The target is the bacterial ribonuclease VapC.

Target sequence: MMRVMLDTSAYSAFMRGHPELAHALQQADEIYLNAVIVGELLAGFMRGKYRKKNQLELQQFLASPRVSIVDINEETAERYAVILDALWKAGTPIPTNDIWIAASAMQHGCRLLSADAHYQKVGQIIVGHFEAS

Starting binder sequence: NAFLYFLLFTMLKHQKRRRKLLKRMIKREDSKKGKKLLKEMIKELDKDTKELEKFYEEAKEEFEKQEEEEEQ

The two are predicted to dock like this:
């Protein structure tokens, strides 16, 4: 079973037809987003020019049987604390939303697909890094 | 329309849950430096929450307006 989590960058790249993302999602058994990722996507859509198109695309994406939004709960917070402590001790802080996304990926055993180099500092997760075109 | 309204409502519930979790982490944190770090993360969270609340209120008003028009 191959589980992937998409951050905002991966979702956007997939929607633009990024071939590595298209291949990765084709191969995945489960595709996960968490509430932080969804919130960031919605906020971005509301600020952008193509609000309705982007909202409809997200609705269609979330309707796929392989796609789930996972909860942020106490188990997520426990992993958030572990990741935060490790980053603080290493002197390599990243934004708090990224830590929540990483914590969800850790909790659910997901490979996190992202163009954001911040996640390469998070040793507790497996990152599928790609270059944003 | 109803999709956007209810999804934004759900996202705001998650913001409240994350804030509560961070508050509990602050209570457990022994170091002054760690508490300061966690408080900064709450400030970042609150900034995002204010933006989502704005979008939620816009979506709520649009949804309620459509419901009133359909009843007439």
């Amino acid at each position: 079973m191959m589980r992937v989590m998409l951050d905002t960058s991966a979702y956007s790249a997939f929607m633009r037809g990024h071939p590595e993302l298209a291949h990765a999602l084709q191969q995945a058994d489960e595709i996960y987003l968490n509430a932080v990722i969804v919130g960031e996507l919605l906020a971005g859509f509301m600020r952008g020019k193509y609000r309705k198109k982007n909202q409809l695309e997200l609705q269609q994406f979330l309707a796929s049987p392989r796609v789930s939004i996972v909860d942020i709960n106490e188990e997520t917070a426990e992993r958030y604390a572990v990741i935060l402590d490790a980053l603080w001790k290493a002197g390599t802080p990243i934004p708090t939303n990224d830590i929540w996304i990483a914590a969800s990926a850790m909790q659910h055993g997901c490979r996190l697909l992202s163009a954001d180099a911040h996640y390469q500092k998070v040793g507790q997760i497996i990152v599928g890094h790609f270059e944003a075109s | 329309n109803a999709f956007l309204y209810f999804l934004l409502f759900t996202m705001l519930k998650h913001q409240k849950r994350r804030r509560k979790l961070l508050k509990r982490m602050i209570k457990r944190e022994d170091s002054k430096k760690g508490k300061k770090l966690l408080k900064e993360m709450i400030k970042e969270l609150d900034k995002d929450t204010k933006e989502l609340e704005k979008f939620y209120e816009e979506a709520k008003e649009e949804f309620e307006k459509q419901e009133e028009e359909e009843e007439q």

All structures and binding effects described here come from computation rather than measurement.

## Variant 1

If you try L37I in the binder, what do you expect for binding? A predicted decline. Leu37, in the binder's second helix, rests against the target's Leu84 and Trp88, but the isoleucine variant has no reliable pose. Branching closer to the backbone may suit this spot less well.

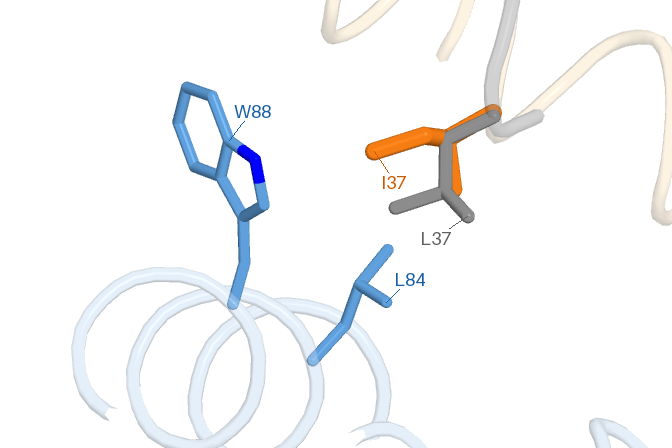
L37I near the target's Leu84 and Trp88, with the old side chain gray, the new one orange and target residues blue. In every panel, a dashed line is a polar contact in that particular model; the text follows the consensus of the predictions, so the two can differ.

## Variant 2

Would R28Y beat the parent sequence, the best design so far? Probably not; it is predicted to fall short. Arg28, in the binder's first helix, has no steady target contact, and the variant cannot be placed confidently. The contacts do not explain the decline.

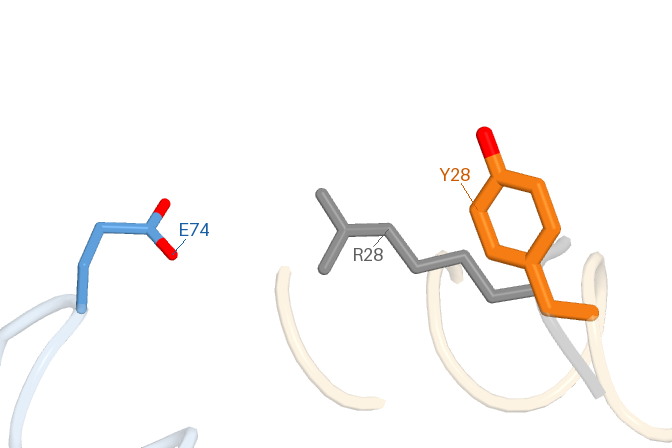
R28Y with the target's Glu74.

## Variant 3

If L38M, E44D and F55Q are the only changes, does binding stay the same? No, it is predicted to decrease. In the binder's second helix, Leu38 and Glu44 only graze the target, while Phe55 lies against the target's Ala43 and Met46. The new pose is uncertain. Losing the ring is a plausible cause, but no edit is tested alone.

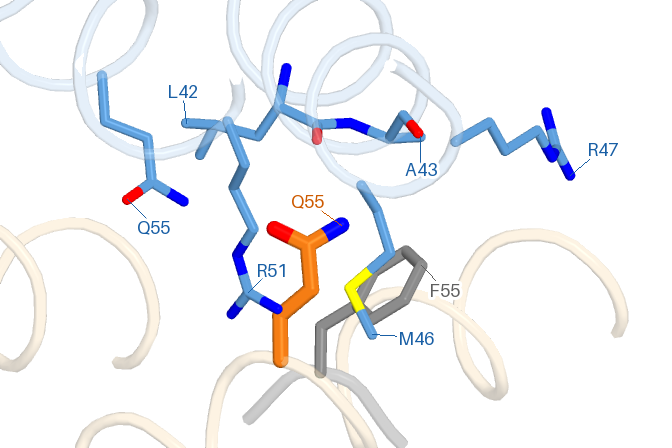
F55Q with target residues including Ala43 and Met46.

## Variant 4

What would you anticipate from L4E? Weaker predicted binding. Leu4, early in the binder's first helix, packs against the target's Gln55. Glutamate leaves no dependable pose, perhaps because a charge replaces a nonpolar packing surface.

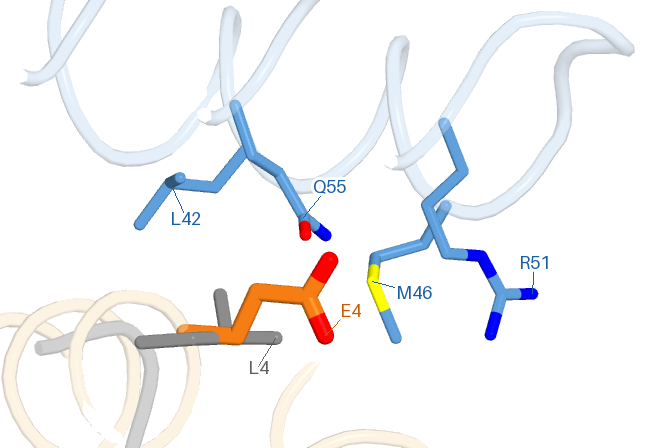
L4E overlaid on the parent's pose, with the target's Leu42, Met46, Arg51 and Gln55.

## Variant 5

Would L21Y outperform the parent sequence? Most likely, yes, by a large predicted margin. Leu21, in the binder's first helix, touches the target's Asn73, Glu74, Ala77 and Trp100. Tyrosine keeps these contacts and adds a hydrogen bond to the backbone of Glu74, probably anchoring the ring. L21Y is carried forward.

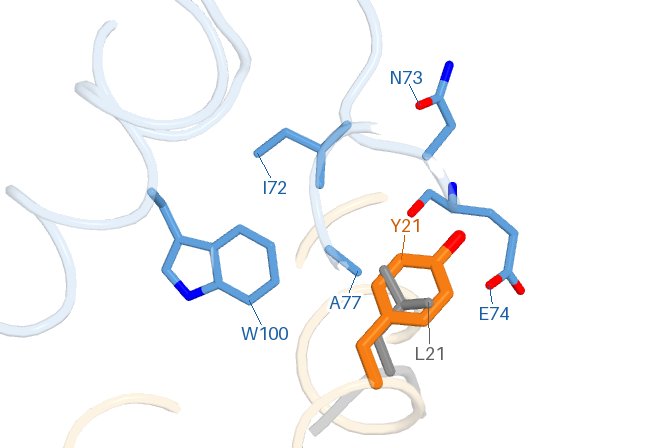
L21Y with the target's Ile72, Asn73, Glu74, Ala77 and Trp100.

## Variant 6

Does binding hold steady with R17Q, Y21L and D48N? No, it is predicted to drop sharply, and the pose becomes uncertain. The edits replace the binder's Arg17 and Tyr21, which hydrogen-bond to the target backbone at Ile72 and Glu74, and its Asp48, which brushes the target's Asn97. Undoing the tyrosine could alone account for a large loss.

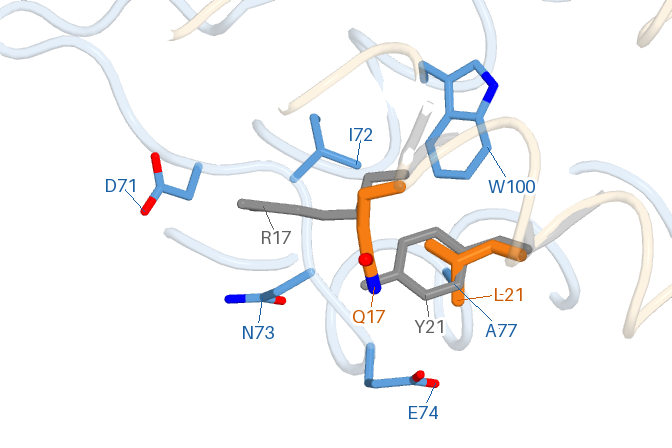
Y21L and R17Q with target residues including Ile72, Glu74 and Trp100.

## Variant 7

What do you expect from R18M, Y21L and F55H together? A large predicted decline. The binder's Met18 keeps arginine's packing against the target's Val36, Ile72 and Trp100 but loses the hydrogen bond to Asn97. Binder Leu21 lacks tyrosine's hydrogen bond, and binder His55 retains the target's Met46 but not Ala43. These losses cannot be weighed separately.

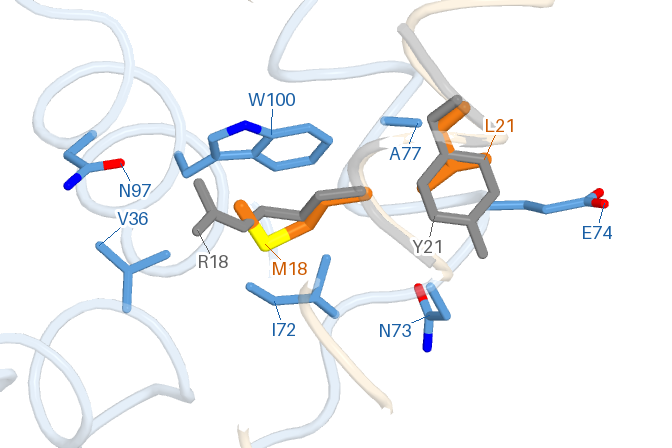
Y21L and R18M with target residues including Val36, Glu74, Asn97 and Trp100.

## Variant 8

Would L37P beat the parent sequence? Probably not; it is predicted to fall far short. The binder's Pro37 still meets the target's Trp88, as leucine does, so that contact does not explain the loss. Proline lacks a backbone NH and may distort the second helix.

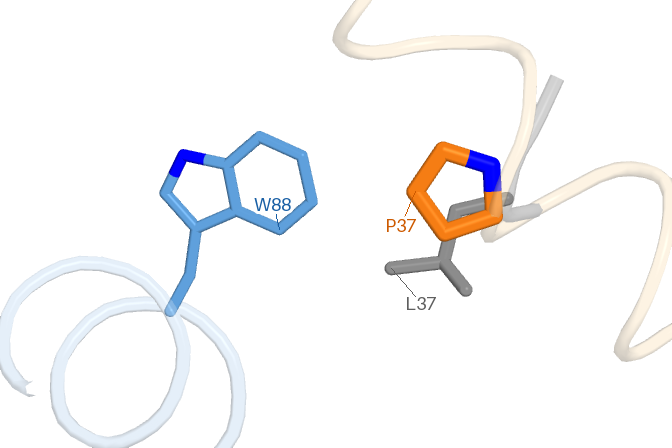
L37P with the target's Trp88.

## Variant 9

If Y21F is the only difference, does binding remain the same? No, it is predicted to fall steeply. The binder's Phe21 keeps the target's Ala77 and Trp100 but loses the packing on Asn73 and Glu74 and the backbone hydrogen bond. Only a hydroxyl has gone, which suggests that this group is central to tyrosine's advantage.

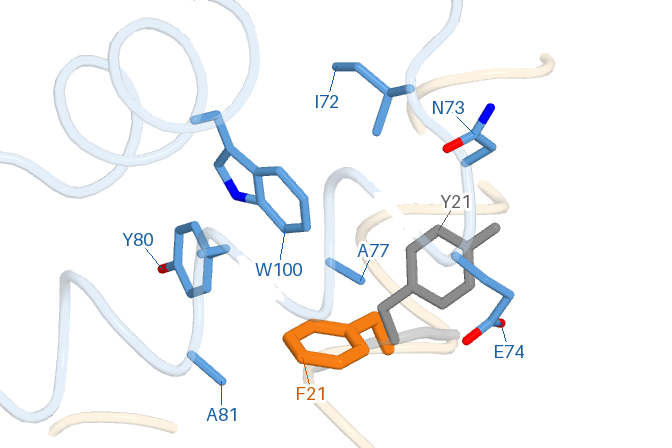
Y21F with target residues including Asn73, Glu74, Ala77 and Trp100.

## Variant 10

What would you anticipate from R17K, R18K and D48E? Much weaker predicted binding, with no trustworthy pose. Every charge is preserved, but lysine lacks the flat, branched tip through which the binder's arginines can bond to the target's Ile72 and Asn97. Geometry may therefore matter, though the longer acid at binder position 48 could also contribute.

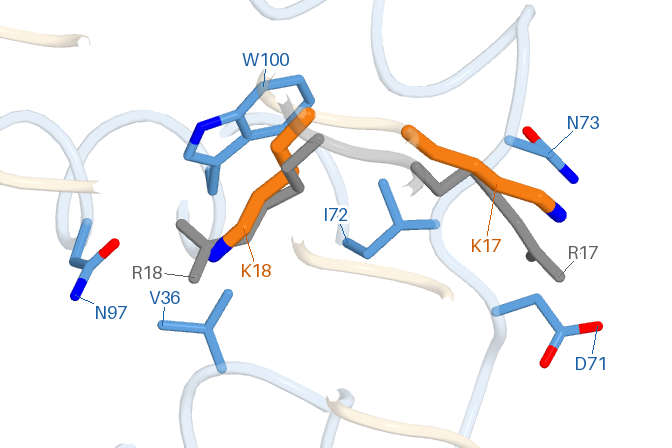
R18K and R17K with target residues including Val36, Ile72, Asn97 and Trp100.

## Variant 11

Would Q15Y outperform the parent sequence? Most likely, yes; predicted binding improves. Gln15, in the binder's first helix, has no steady partner, whereas tyrosine lies against the target's Gly39. Having no side chain, glycine plausibly leaves room for a ring. The binder's Met11 meanwhile trades Gly39 for the target's Ile69. Q15Y is carried forward.

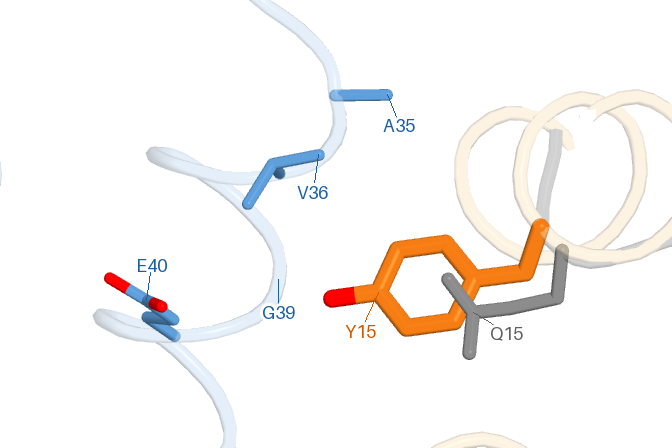
Q15Y with the target's Ala35, Val36, Gly39 and Glu40.

## Variant 12

Does M11T leave binding unchanged? No, it brings a large predicted decrease. The binder's Met11 packs against the target's Ala35, Val38 and Ile69, while the shorter threonine only skims Ala35, Val38 and Gly39. This parent sequence seems to depend on methionine filling that nonpolar patch.

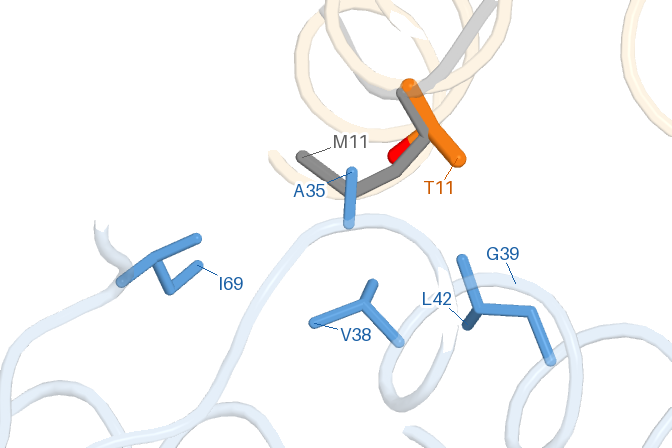
M11T with the target's Ala35, Val38, Gly39, Leu42 and Ile69.

## Variant 13

What do you expect from R17K, L22S and E44F? A steep predicted decline, with an unresolved pose. In the parent sequence, Arg17 bonds to the target's Ile72 backbone, Leu22 contacts the target's Tyr80 and Trp100, and Glu44 grazes its Thr96. Small, polar serine probably covers those rings poorly, but the other edits may share the blame.

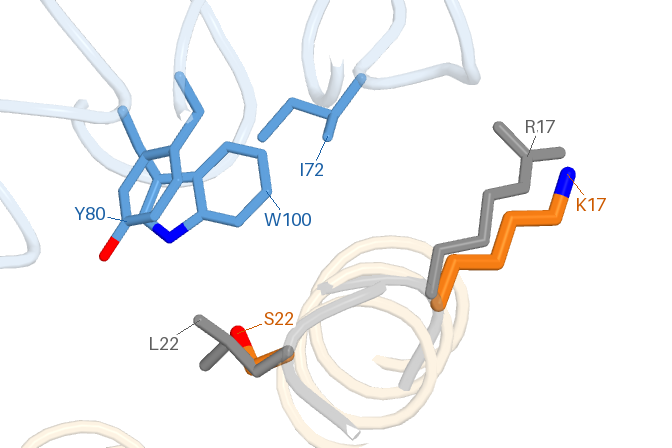
L22S and R17K overlaid on the parent's pose, with the target's Ile72, Tyr80 and Trp100.

## Variant 14

Would L37V beat the parent sequence? Probably not; it is predicted to be far weaker. The binder's Leu37 rests on the target's Trp88, and with valine no convincing pose emerges. The shorter side chain may not reach a ring that this parent otherwise covers only lightly.

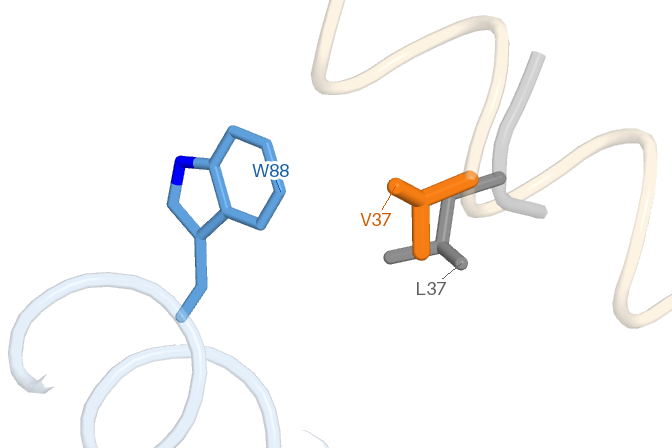
L37V with the target's Trp88.

## Variant 15

With M11T, G34L and M41E together, does binding stay the same? No, it is predicted to increase. The binder's Thr11 again makes only glancing contact. In its second helix, however, Leu34 packs against the target's Leu84 and Trp88, where glycine hardly reached Trp88. Binder Glu41 gives up methionine's contact with Leu84 but adds a hydrogen bond to the target's Thr96.

Since M11T alone is unfavorable, the gain probably comes from one or both of the other edits. All three are carried forward.

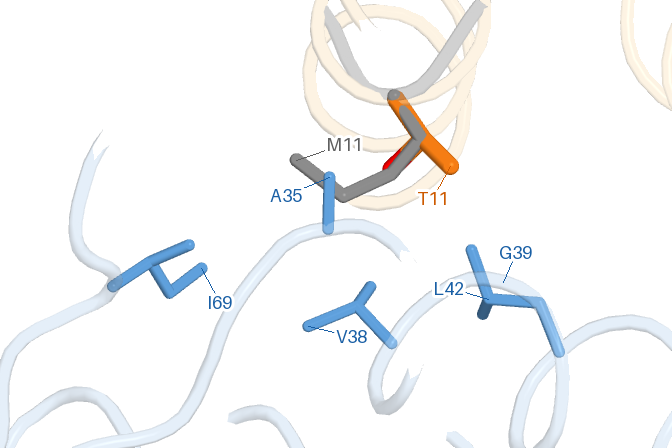
M11T with the target's Ala35, Val38, Gly39, Leu42 and Ile69.

## Variant 16

What would you anticipate from Y21R? A large predicted decline, with no reliable pose. Arginine might seem a good partner for the target's Glu74, but the binder's Tyr21 bonds to that residue's backbone while packing against Ala77 and Trp100. A flexible, charged side chain apparently cannot do both jobs.

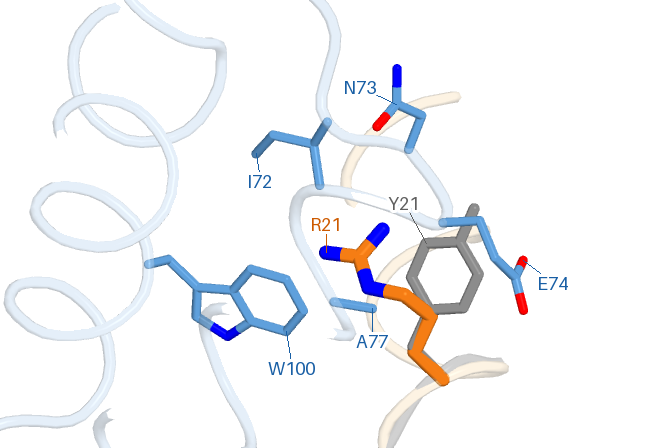
Y21R overlaid on the parent's pose, with target residues including Glu74, Ala77 and Trp100.

## Variant 17

Would L37V beat the current parent sequence? Probably not; they are predicted to be about even. The binder's Val37 only brushes the target's Trp88, where leucine packs against it. Binder Leu34 and Lys33 now also cover that ring, which may explain why a previously costly edit is tolerated. The parent sequence keeps Leu37.

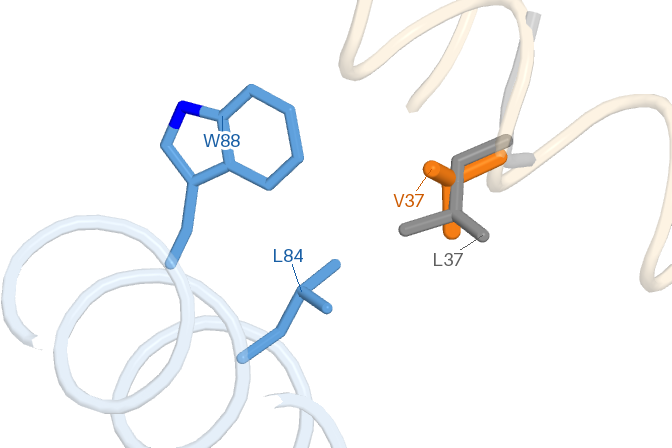
L37V with the target's Leu84 and Trp88.

## Variant 18

If L8Q is the only difference, does binding remain the same? No, it is predicted to decrease greatly. Leu8, in the binder's first helix, sits against the target's Leu42, and the glutamine variant cannot be placed confidently. A polar amide is probably a poor match for this hydrophobic contact.

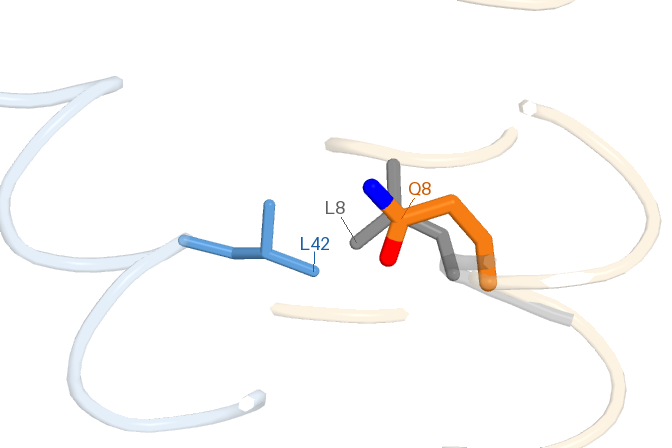
L8Q overlaid on the parent's pose, with the target's Leu42.

## What the predictions favor

The best design is variant 15, carrying M11T, Q15Y, L21Y, G34L and M41E. It is predicted to bind far better than the start, with a confidently modelled interface.

Final binder sequence: NAFLYFLLFTTLKHYKRRRKYLKRMIKREDSKKLKKLLKEEIKELDKDTKELEKFYEEAKEEFEKQEEEEEQ

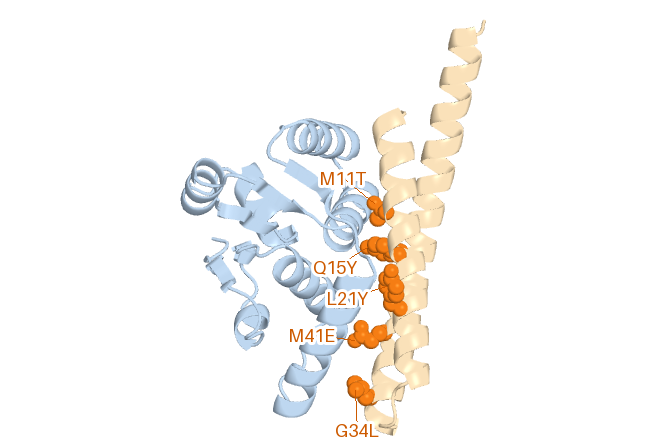
The final complex, with the target pale blue, the binder pale orange and side chains that differ from the start as orange spheres.

The clearest preference is for tyrosine at binder position 21, packing against the target's Ala77 and Trp100 while bonding to the Glu74 backbone. Leucine, phenylalanine and arginine all fare much worse. Tyrosine is also favored at binder position 15, over the target's Gly39.

The predictions favor keeping leucine at binder positions 4 and 8, facing the target's Gln55 and Leu42, and avoiding the charged or polar replacements tried there. They also favor nonpolar cover for the target's Trp88, supplied by binder Leu34 and Leu37. At position 37, avoid proline, and avoid branching near the backbone unless neighbors share that cover. Methionine beats threonine at binder position 11 when tested alone, although the final design carries threonine.

Evidence for the binder's hydrogen-bonding Arg17, Arg18 and Glu41, and its nonpolar Leu22 and Phe55, comes only from combined edits, so keeping them is a more tentative preference. Overall, the predictions favor well-filled nonpolar patches joined by precisely placed hydrogen bonds.